Scientist: The target is 5-hydroxyisourate hydrolase, an enzyme of uric acid breakdown. Its site combines strands with neighbouring loops, and the binder is an antibody Fv, numbered sequentially along each chain.

Target sequence: MGRLTTHVLDTAAGTPGKGMSVTLHKIVDNRRETLKTVVTNHDGRCDQPLLEGADFAVGVYELEFAAGDYFRAQGTQLPEPAFLDVVPLRFGIADVNAHYHVPLLVSPWSYSTYRGS

Starting design: VH: QVQLVQSGAEVKKPGSSVKVSCKASGYTSTDVIISWVRQAPGQGLEYLGYILDFIPPANYNEKFKGRVTITADKSTSTAYMELSSLRSEDTAVYYCARTDIKKKKGSPLDVWGQGTMVTVSS VL: DVVMTQSPLSLPVTLGQPASISCRSSQSLQVNPGNALLNWFQQRPGQSPRRLIYKLSNLDSGVPDRFSGSGSGTDFTLKISRVEAEDVGVYYCMQTLTQIYTFGQGTKLEIK

A model of the two together, with the target as the first chain:
């Protein structure tokens, strides 16, 4: 059985992205169905996989990262509206036996992701 | 102690390609960004792009639009930068530099390789 | 792009005297009071760059305390309280507001 994990890396400070709110949705009929909201730990990771066991299923999902709130909490001056506020990552899970690692590397004006394992 | 060791100097003709290696030693290959920066003779520093954890994909400075390819081999903790369609203005020292994301204090570009001189001449 | 502009580009200094290097960014790099997304690097003749200061004013390990960083918003300064012969080289500021980092043009410090 595979699992879904994430990792927030703050490329502006060169540190883990501790304390960022991450919301997971499943996409059903073009609608978001919210599954959970978690906060990243001191390593910028989640204490538990976002999906595992029977909950880890084929489907389309979206992670929403509250990057604007994260940088504001650190005192970063952001414009209004912020260039990056909520960062959405929509992706598919096709293999229930694979580990899906979906990290966010983020600075106030740019971000990137990739599929890891 | 972490070290970044780069491949040796290269002399190339215009229109050819060069591939520079950067081997990280003394550390694991996780939570590490390897960045590439160049410096033309008598000029300043110019950021080319980076790769995370020695795994594709890399991220690039748009200025270099498809001429730069950053790759890696995770099993050897080695990153590579390839520059194609070389021109004389690509003559520069090419550096790799590390960011260790696990450090709590912040670590952008805290360790640098020794540099690789690439000379492009006809 | 976030443009970083240094002044002066050339800085001749008498040994034992203070030196001051300015860096201005095209966008605010401000974090909390006393912090900014601004780093300083030193490149001695014939060597690779070395990071001196991260997040505005934090000295890296092994950097002498005669170096200090300050500033806010878009205006930043690197100071050397008493220049020593080993300080000869080029100094660069660098922003981390974007993931594709940009450097100032460099300030060449020389001994008169």
């Amino acid at each position: 059985m595979g699992r879904l994990t994430t990792h927030v890396l703050d490329t502006a400070a060169g540190t883990p992205g501790k304390g960022m709110s991450v919301t997971l949705h499943k996409i059903v009929d073009n609608r978001r169905e919210t599954l959970k909201t978690v906060v990243t730990n001191h390593d910028g990771r989640c204490d538990q996989p976002l999906l595992e066991g029977a909950d880890f299923a084929v489907g389309v999902y979206e992670l929403e990262f509250a990057a604007g709130d994260y940088f504001r909490a650190q005192g970063t001056q952001l414009p209004e509206p912020a260039f990056l506020d909520v960062v959405p990552l929509r992706f598919g899970i096709a293999d229930v036996n694979a580990h899906y690692h979906v990290p966010l590397l983020v600075s106030p004006w740019s971000y990137s992701t990739y599929r890891g394992s | 102690q972490v070290q970044l060791v780069q491949s040796g100097a290269e002399v190339k003709k215009p229109g050819s390609s060069v591939k520079v290696s950067c081997k990280a030693s003394g550390y694991t290959s996780t939570d590490v960004i390897i960045s590439w920066v160049r410096q033309a003779p008598g000029q300043g520093l110019e950021y080319l792009g980076y790769i995370l954890d020695f795994i594709p994909p890399a991220n690039y400075n748009e200025k270099f639009k498809g001429r730069v390819t950053i790759t890696a081999d995770k099993s050897t903790s080695t990153a590579y930068m390839e520059l194609s369609s070389l021109r004389s203005e690509d003559t520069a020292v090419y550096y790799c530099a590390r960011t260790d994301i696990k450090k709590k204090k912040g670590s952008p570009l805290d360790v640098w390789g020794q540099g690789t001189m690439v000379t492009v001449s006809s | 792009d976030v443009v970083m502009t240094q002044s002066p580009l050339s800085l001749p200094v008498t040994l034992g005297q203070p030196a001051s290097i300015s860096c201005r960014s095209s966008q605010s790099l401000q974090v909390n009071p006393g912090n900014a997304l601004l780093n300083w690097f030193q490149q001695r003749p014939g060597q690779s760059p070395r990071r001196l200061i991260y997040k505005l004013s934090n000295l890296d390990s092994g950097v002498p305390d005669r170096f200090s960083g300050s500033g806010s918003g878009t205006d930043f300064t690197l100071k050397i309280s008493r220049v020593e012969a080993e300080d000869v080289g080029v100094y660069y500021c660098m922003q981390t507001l974007t993931q594709i980092y940009t450097f100032g043009q460099g300030t060449k410090l020389e001994i008169k």

Colleague: Nothing here comes from an assay; the structures and all effects on binding are a model's predictions.

Scientist: Light Q30 rests against target Q77, and their backbones share a hydrogen bond. What does Q30Y do?

Colleague: It is predicted to diminish binding. The mutant has no reliable pose, so a poor fit for the ring is only a guess.

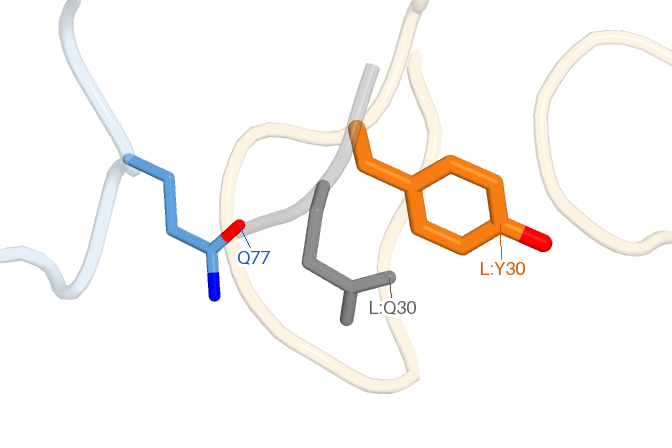
Light Q30Y beside target Q77, with the old side chain gray, the new one orange and the target blue. Only one of the repeated predictions is pictured each time, with dashes for its possible hydrogen bonds; some don't hold up in repeat predictions, and the text doesn't count them.

Scientist: Heavy D31 forms a salt bridge with target R45, while light L97 touches target P108 and W109. What about heavy D31E + light L97F?

Colleague: Predicted binding diminishes, and the modelled placement is uncertain. Either larger side chain might disturb the fit, but their effects cannot be separated.

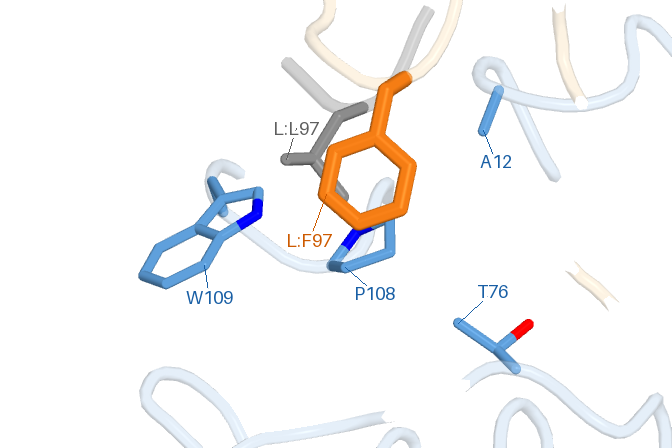
Light L97F with target A12, T76, P108 and W109.

Scientist: Light Q99 hydrogen-bonds to target T11, S110 and the backbone of L105 and Y111. How does Q99Y fare?

Colleague: It is expected to diminish binding. No dependable pose emerges, though a rigid ring probably cannot reproduce glutamine's network of bonds.

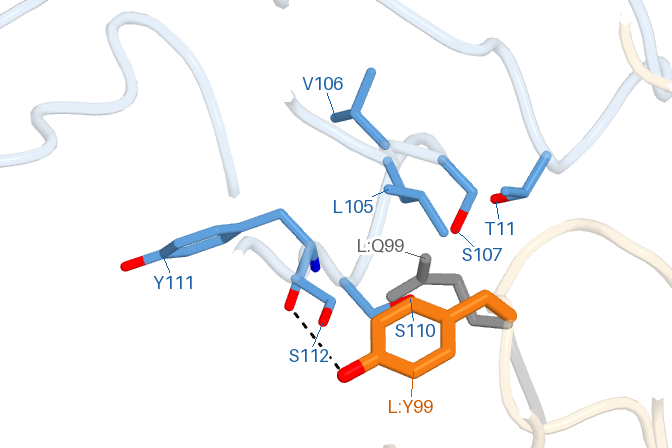
Light Q99Y with target T11, L105, S110 and Y111.

Scientist: Heavy Y50 lies against target L105 and hydrogen-bonds to S112. What of heavy Y50S + light L97V, which also shortens the leucine on target P108 and W109?

Colleague: Predicted binding is about unchanged, so the start remains the running best. Serine makes no lasting contact, while valine keeps the packing and backbone bond with target W109. The tyrosine seems dispensable, at least in this pairing.

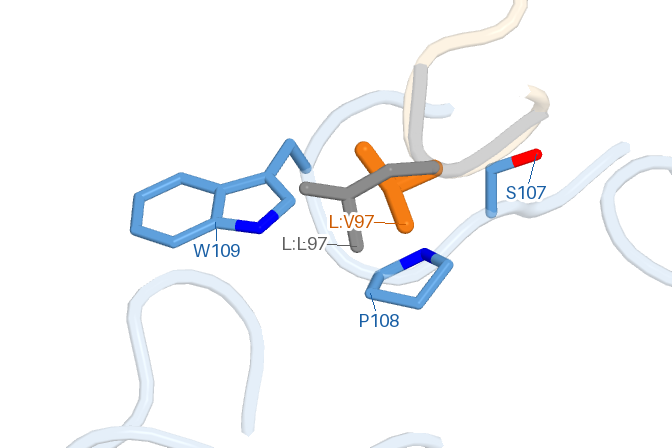
Light L97V with target S107, P108 and W109.

Scientist: Heavy S107 bonds to the backbone of target G14 through both its hydroxyl and its own backbone. And heavy S107L?

Colleague: The mutation is predicted to diminish binding. Leucine lacks the hydroxyl and may crowd the site, but the geometry is too uncertain to tell.

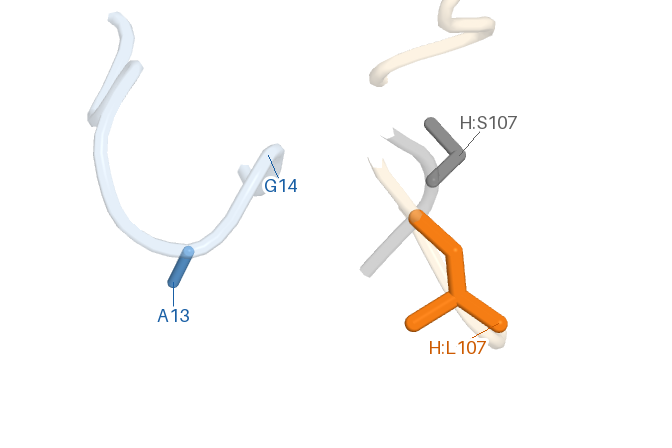
Heavy S107L beside target A13 and G14.

Scientist: Heavy P108 sits against target A13 and G14. What happens with heavy P108A?

Colleague: Computed binding holds about level, and proline stays. Alanine only grazes target G14, suggesting that the ring's packing adds little in this design.

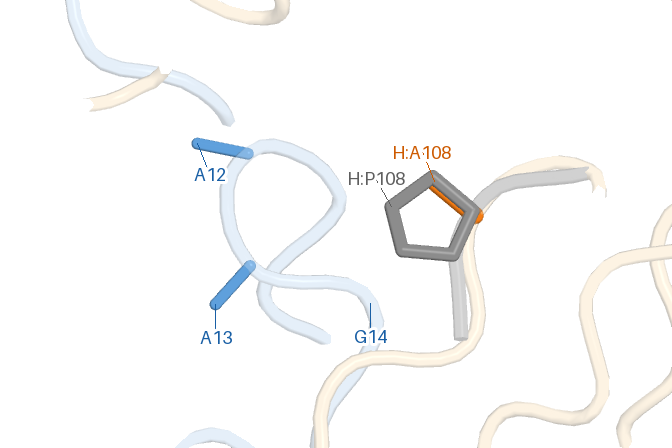
Heavy P108A with target A12, A13 and G14.

Scientist: Back to light L97, on target P108 and W109. What does L97H do?

Colleague: Binding is predicted to diminish. There is no trustworthy pose, but a polar ring may suit those largely nonpolar neighbours less than leucine does.

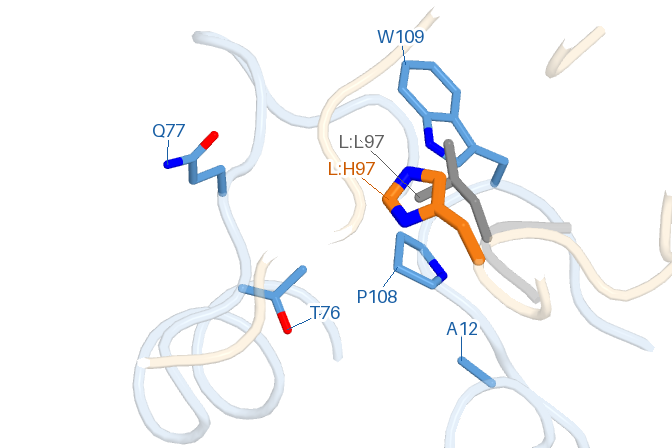
Light L97H with target A12, T76, Q77, P108 and W109.

Scientist: And light L97D, replacing the same leucine?

Colleague: That also diminishes predicted binding, again without a clear placement. Burying a charge against proline and tryptophan is probably costly, which fits with only valine being tolerated among these replacements.

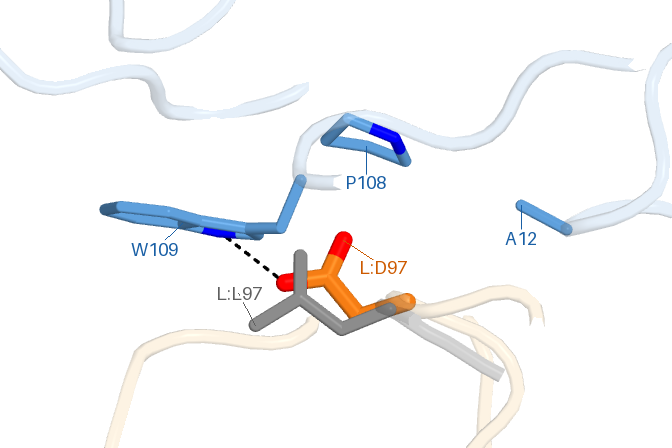
Light L97D with target A12, P108 and W109.

Scientist: Heavy I101 contacts target L9 and T15. How does I101F fare?

Colleague: It is predicted to boost binding greatly, and becomes the running best. Phenylalanine keeps both contacts and adds target T11 and G14, so its broad, flat ring probably covers this patch more completely. Meanwhile, light Q99 trades its hydrogen bond to target T11 for one to S112.

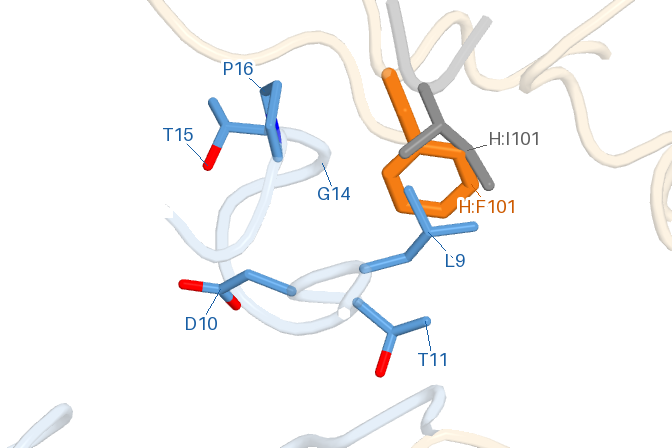
Heavy I101F with target L9, T11, G14 and T15.

Scientist: Light L37 touches target A12 and P108. What does L37F do in this running best?

Colleague: Predicted binding hardly moves, so the mutation is not kept. The ring additionally reaches target F71 and T76, and the contacts do not explain why that brings no gain.

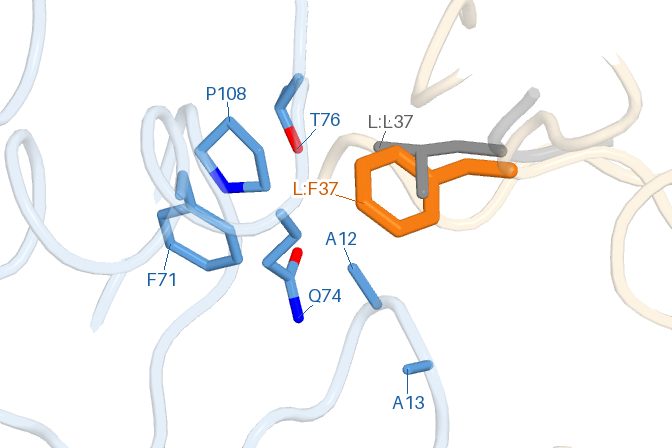
Light L37F with target A12, F71, T76 and P108.

Scientist: Light S28 brushes target Q77, while light N32 touches target G75 and bonds to the backbone of Q74 and G75. What about S28K + N32Y?

Colleague: Together they are predicted to diminish binding. Lysine stays peripheral, and tyrosine keeps the contacts with target G75 but loses the Q74 bond. Light Q30 also lets go of target Q77, although light V2 and T98 now meet target W109. A looser hold on target Q74 to Q77 may be responsible, but neither mutation can be singled out.

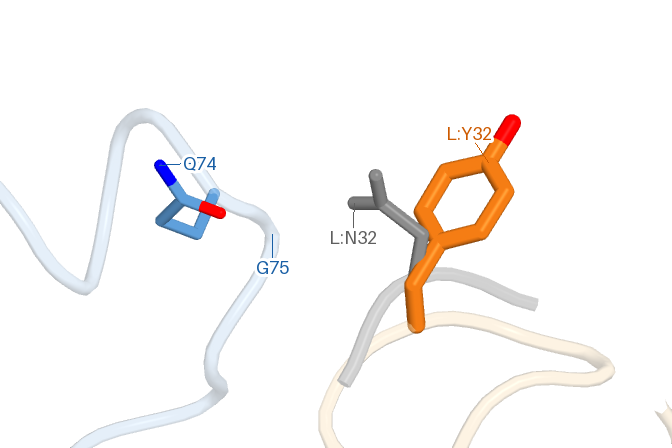
Light N32Y beside target Q74 and G75.

Scientist: Heavy S107 now bonds to the backbone of target A13 and G14, and light L37 still touches target A12 and P108. What of heavy S107G + light L37F?

Colleague: The pair is predicted to boost binding, and joins heavy F101 in the running best. Glycine only skims target A13 and G14. Phenylalanine contacts target A12, A13, F71, T76 and P108, and light K55 also reaches target A13. Since light L37F alone changes little, removing serine's side chain may let the binder settle around target A13. Whether glycine would help without the ring is unknown.

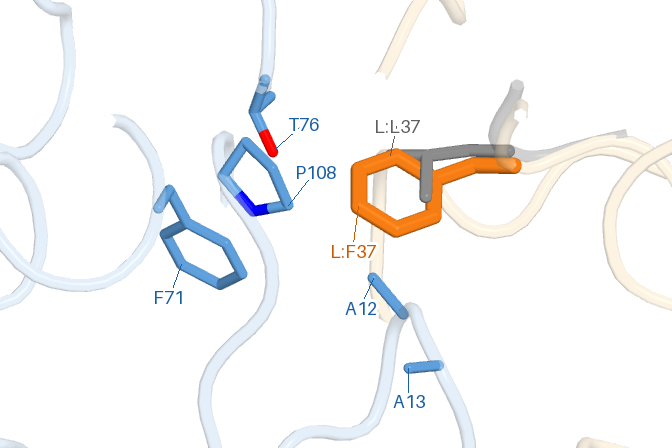
Light L37F with target A12, A13, F71, T76 and P108.

Scientist: Heavy P108 still lies on target A13 and G14. What does heavy P108A do here?

Colleague: This time it diminishes predicted binding. Alanine has no persistent contact, and heavy G107 forms backbone bonds with target A13 and G14. Light Q27 loses its packing on target W109, light L97 loses its backbone bond there, and a bond to target S107 passes from light T96 to L97. Proline's rigidity may matter more beside a flexible glycine.

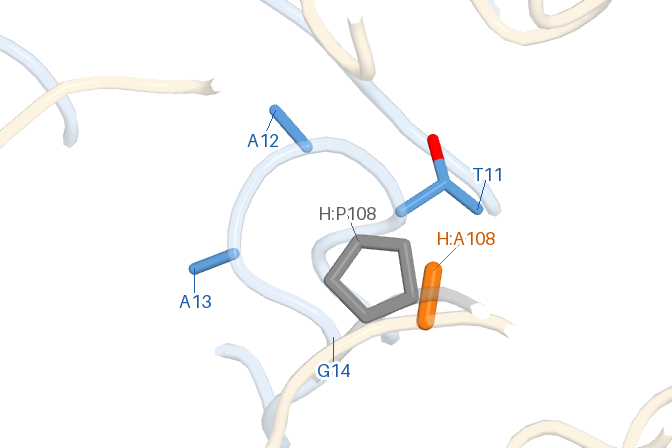
Heavy P108A with target T11, A12, A13 and G14.

Scientist: Light Q99 now bonds to the backbone of target L105, Y111 and S112, and rests on S110 and Y111. And Q99T?

Colleague: Expected binding is much the same, so glutamine stays. Threonine touches target V106, S110 and Y111 and hydrogen-bonds to S110, while heavy K102 gains a salt bridge with target D43. These contacts may offset the lost bonds.

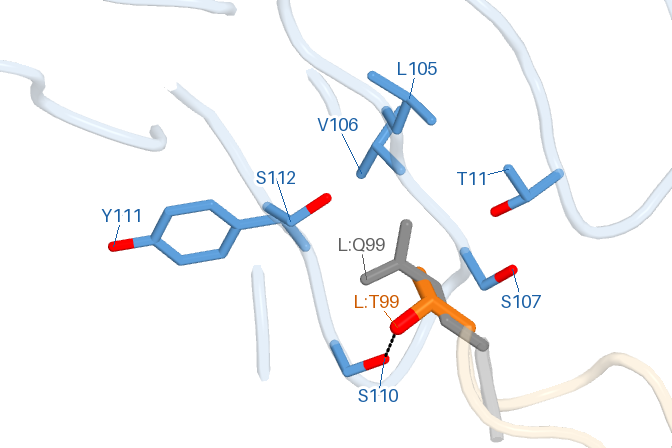
Light Q99T with target L105, V106, S110, Y111 and S112.

Scientist: Heavy D31 touches target H7 and pairs with R45. What happens with D31W?

Colleague: The model predicts diminished binding. Tryptophan lies against both residues but cannot form the salt bridge. Light Q99 also loses its bond to target S112, while light T98 gains contact with target W109. Bulk seems a poor substitute for the charge pairing.

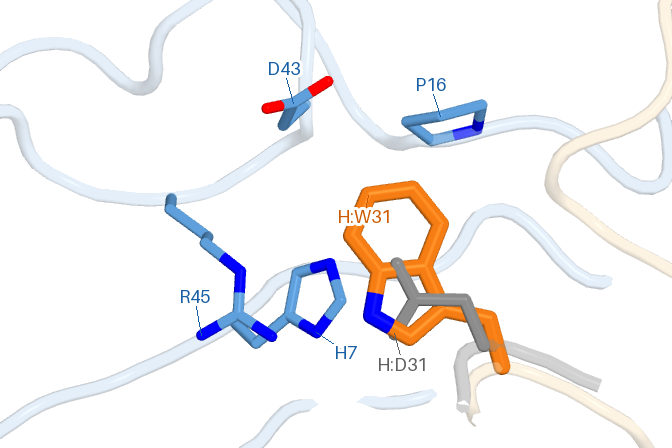
Heavy D31W with target H7, P16, D43 and R45.

Scientist: Heavy F101 covers target L9, T11, G14 and T15. What does F101L do?

Colleague: It is predicted to diminish binding sharply. Leucine misses target T11, and heavy P108 loses contact with target A13. Isoleucine also falls short of target T11, suggesting that the ring's shape and reach matter beyond being hydrophobic.

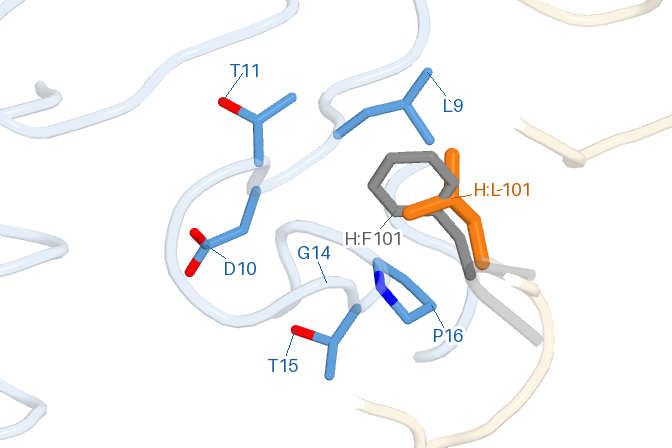
Heavy F101L with target L9, T11, G14 and T15.

Scientist: Which design is best overall?

Colleague: The one carrying heavy I101F + heavy S107G + light L37F. Its interface is confidently modelled, and its predicted binding is far better than the start's.

Its sequence: VH: QVQLVQSGAEVKKPGSSVKVSCKASGYTSTDVIISWVRQAPGQGLEYLGYILDFIPPANYNEKFKGRVTITADKSTSTAYMELSSLRSEDTAVYYCARTDFKKKKGGPLDVWGQGTMVTVSS VL: DVVMTQSPLSLPVTLGQPASISCRSSQSLQVNPGNAFLNWFQQRPGQSPRRLIYKLSNLDSGVPDRFSGSGSGTDFTLKISRVEAEDVGVYYCMQTLTQIYTFGQGTKLEIK

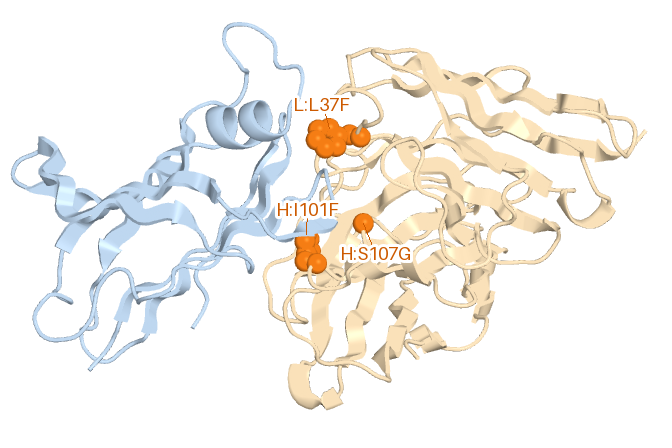
The whole final complex, with the target pale blue, the binder pale orange and side chains that differ from the start as orange spheres.

Scientist: So what does this target want from a binder?

Colleague: Above all, the predictions favor phenylalanine at heavy 101, spread over target L9, T11, G14 and T15. Around target A13, they favor glycine at heavy 107 and proline at heavy 108, combined with phenylalanine at light 37.

They also favor an aliphatic side chain at light 97 against target W109, glutamine or threonine at light 99 beside target S110, and aspartate at heavy 31 facing target R45. Light Q30 and N32 are worth keeping along the target loop from G75 to Q77.

They disfavor leucine or isoleucine at heavy 101, leucine at heavy 107, tryptophan at heavy 31, histidine or aspartate at light 97, and tyrosine at light 30 or 99. Extra contacts alone do not ensure a predicted gain, and a mutation that is neutral in one design can matter once its neighbours change.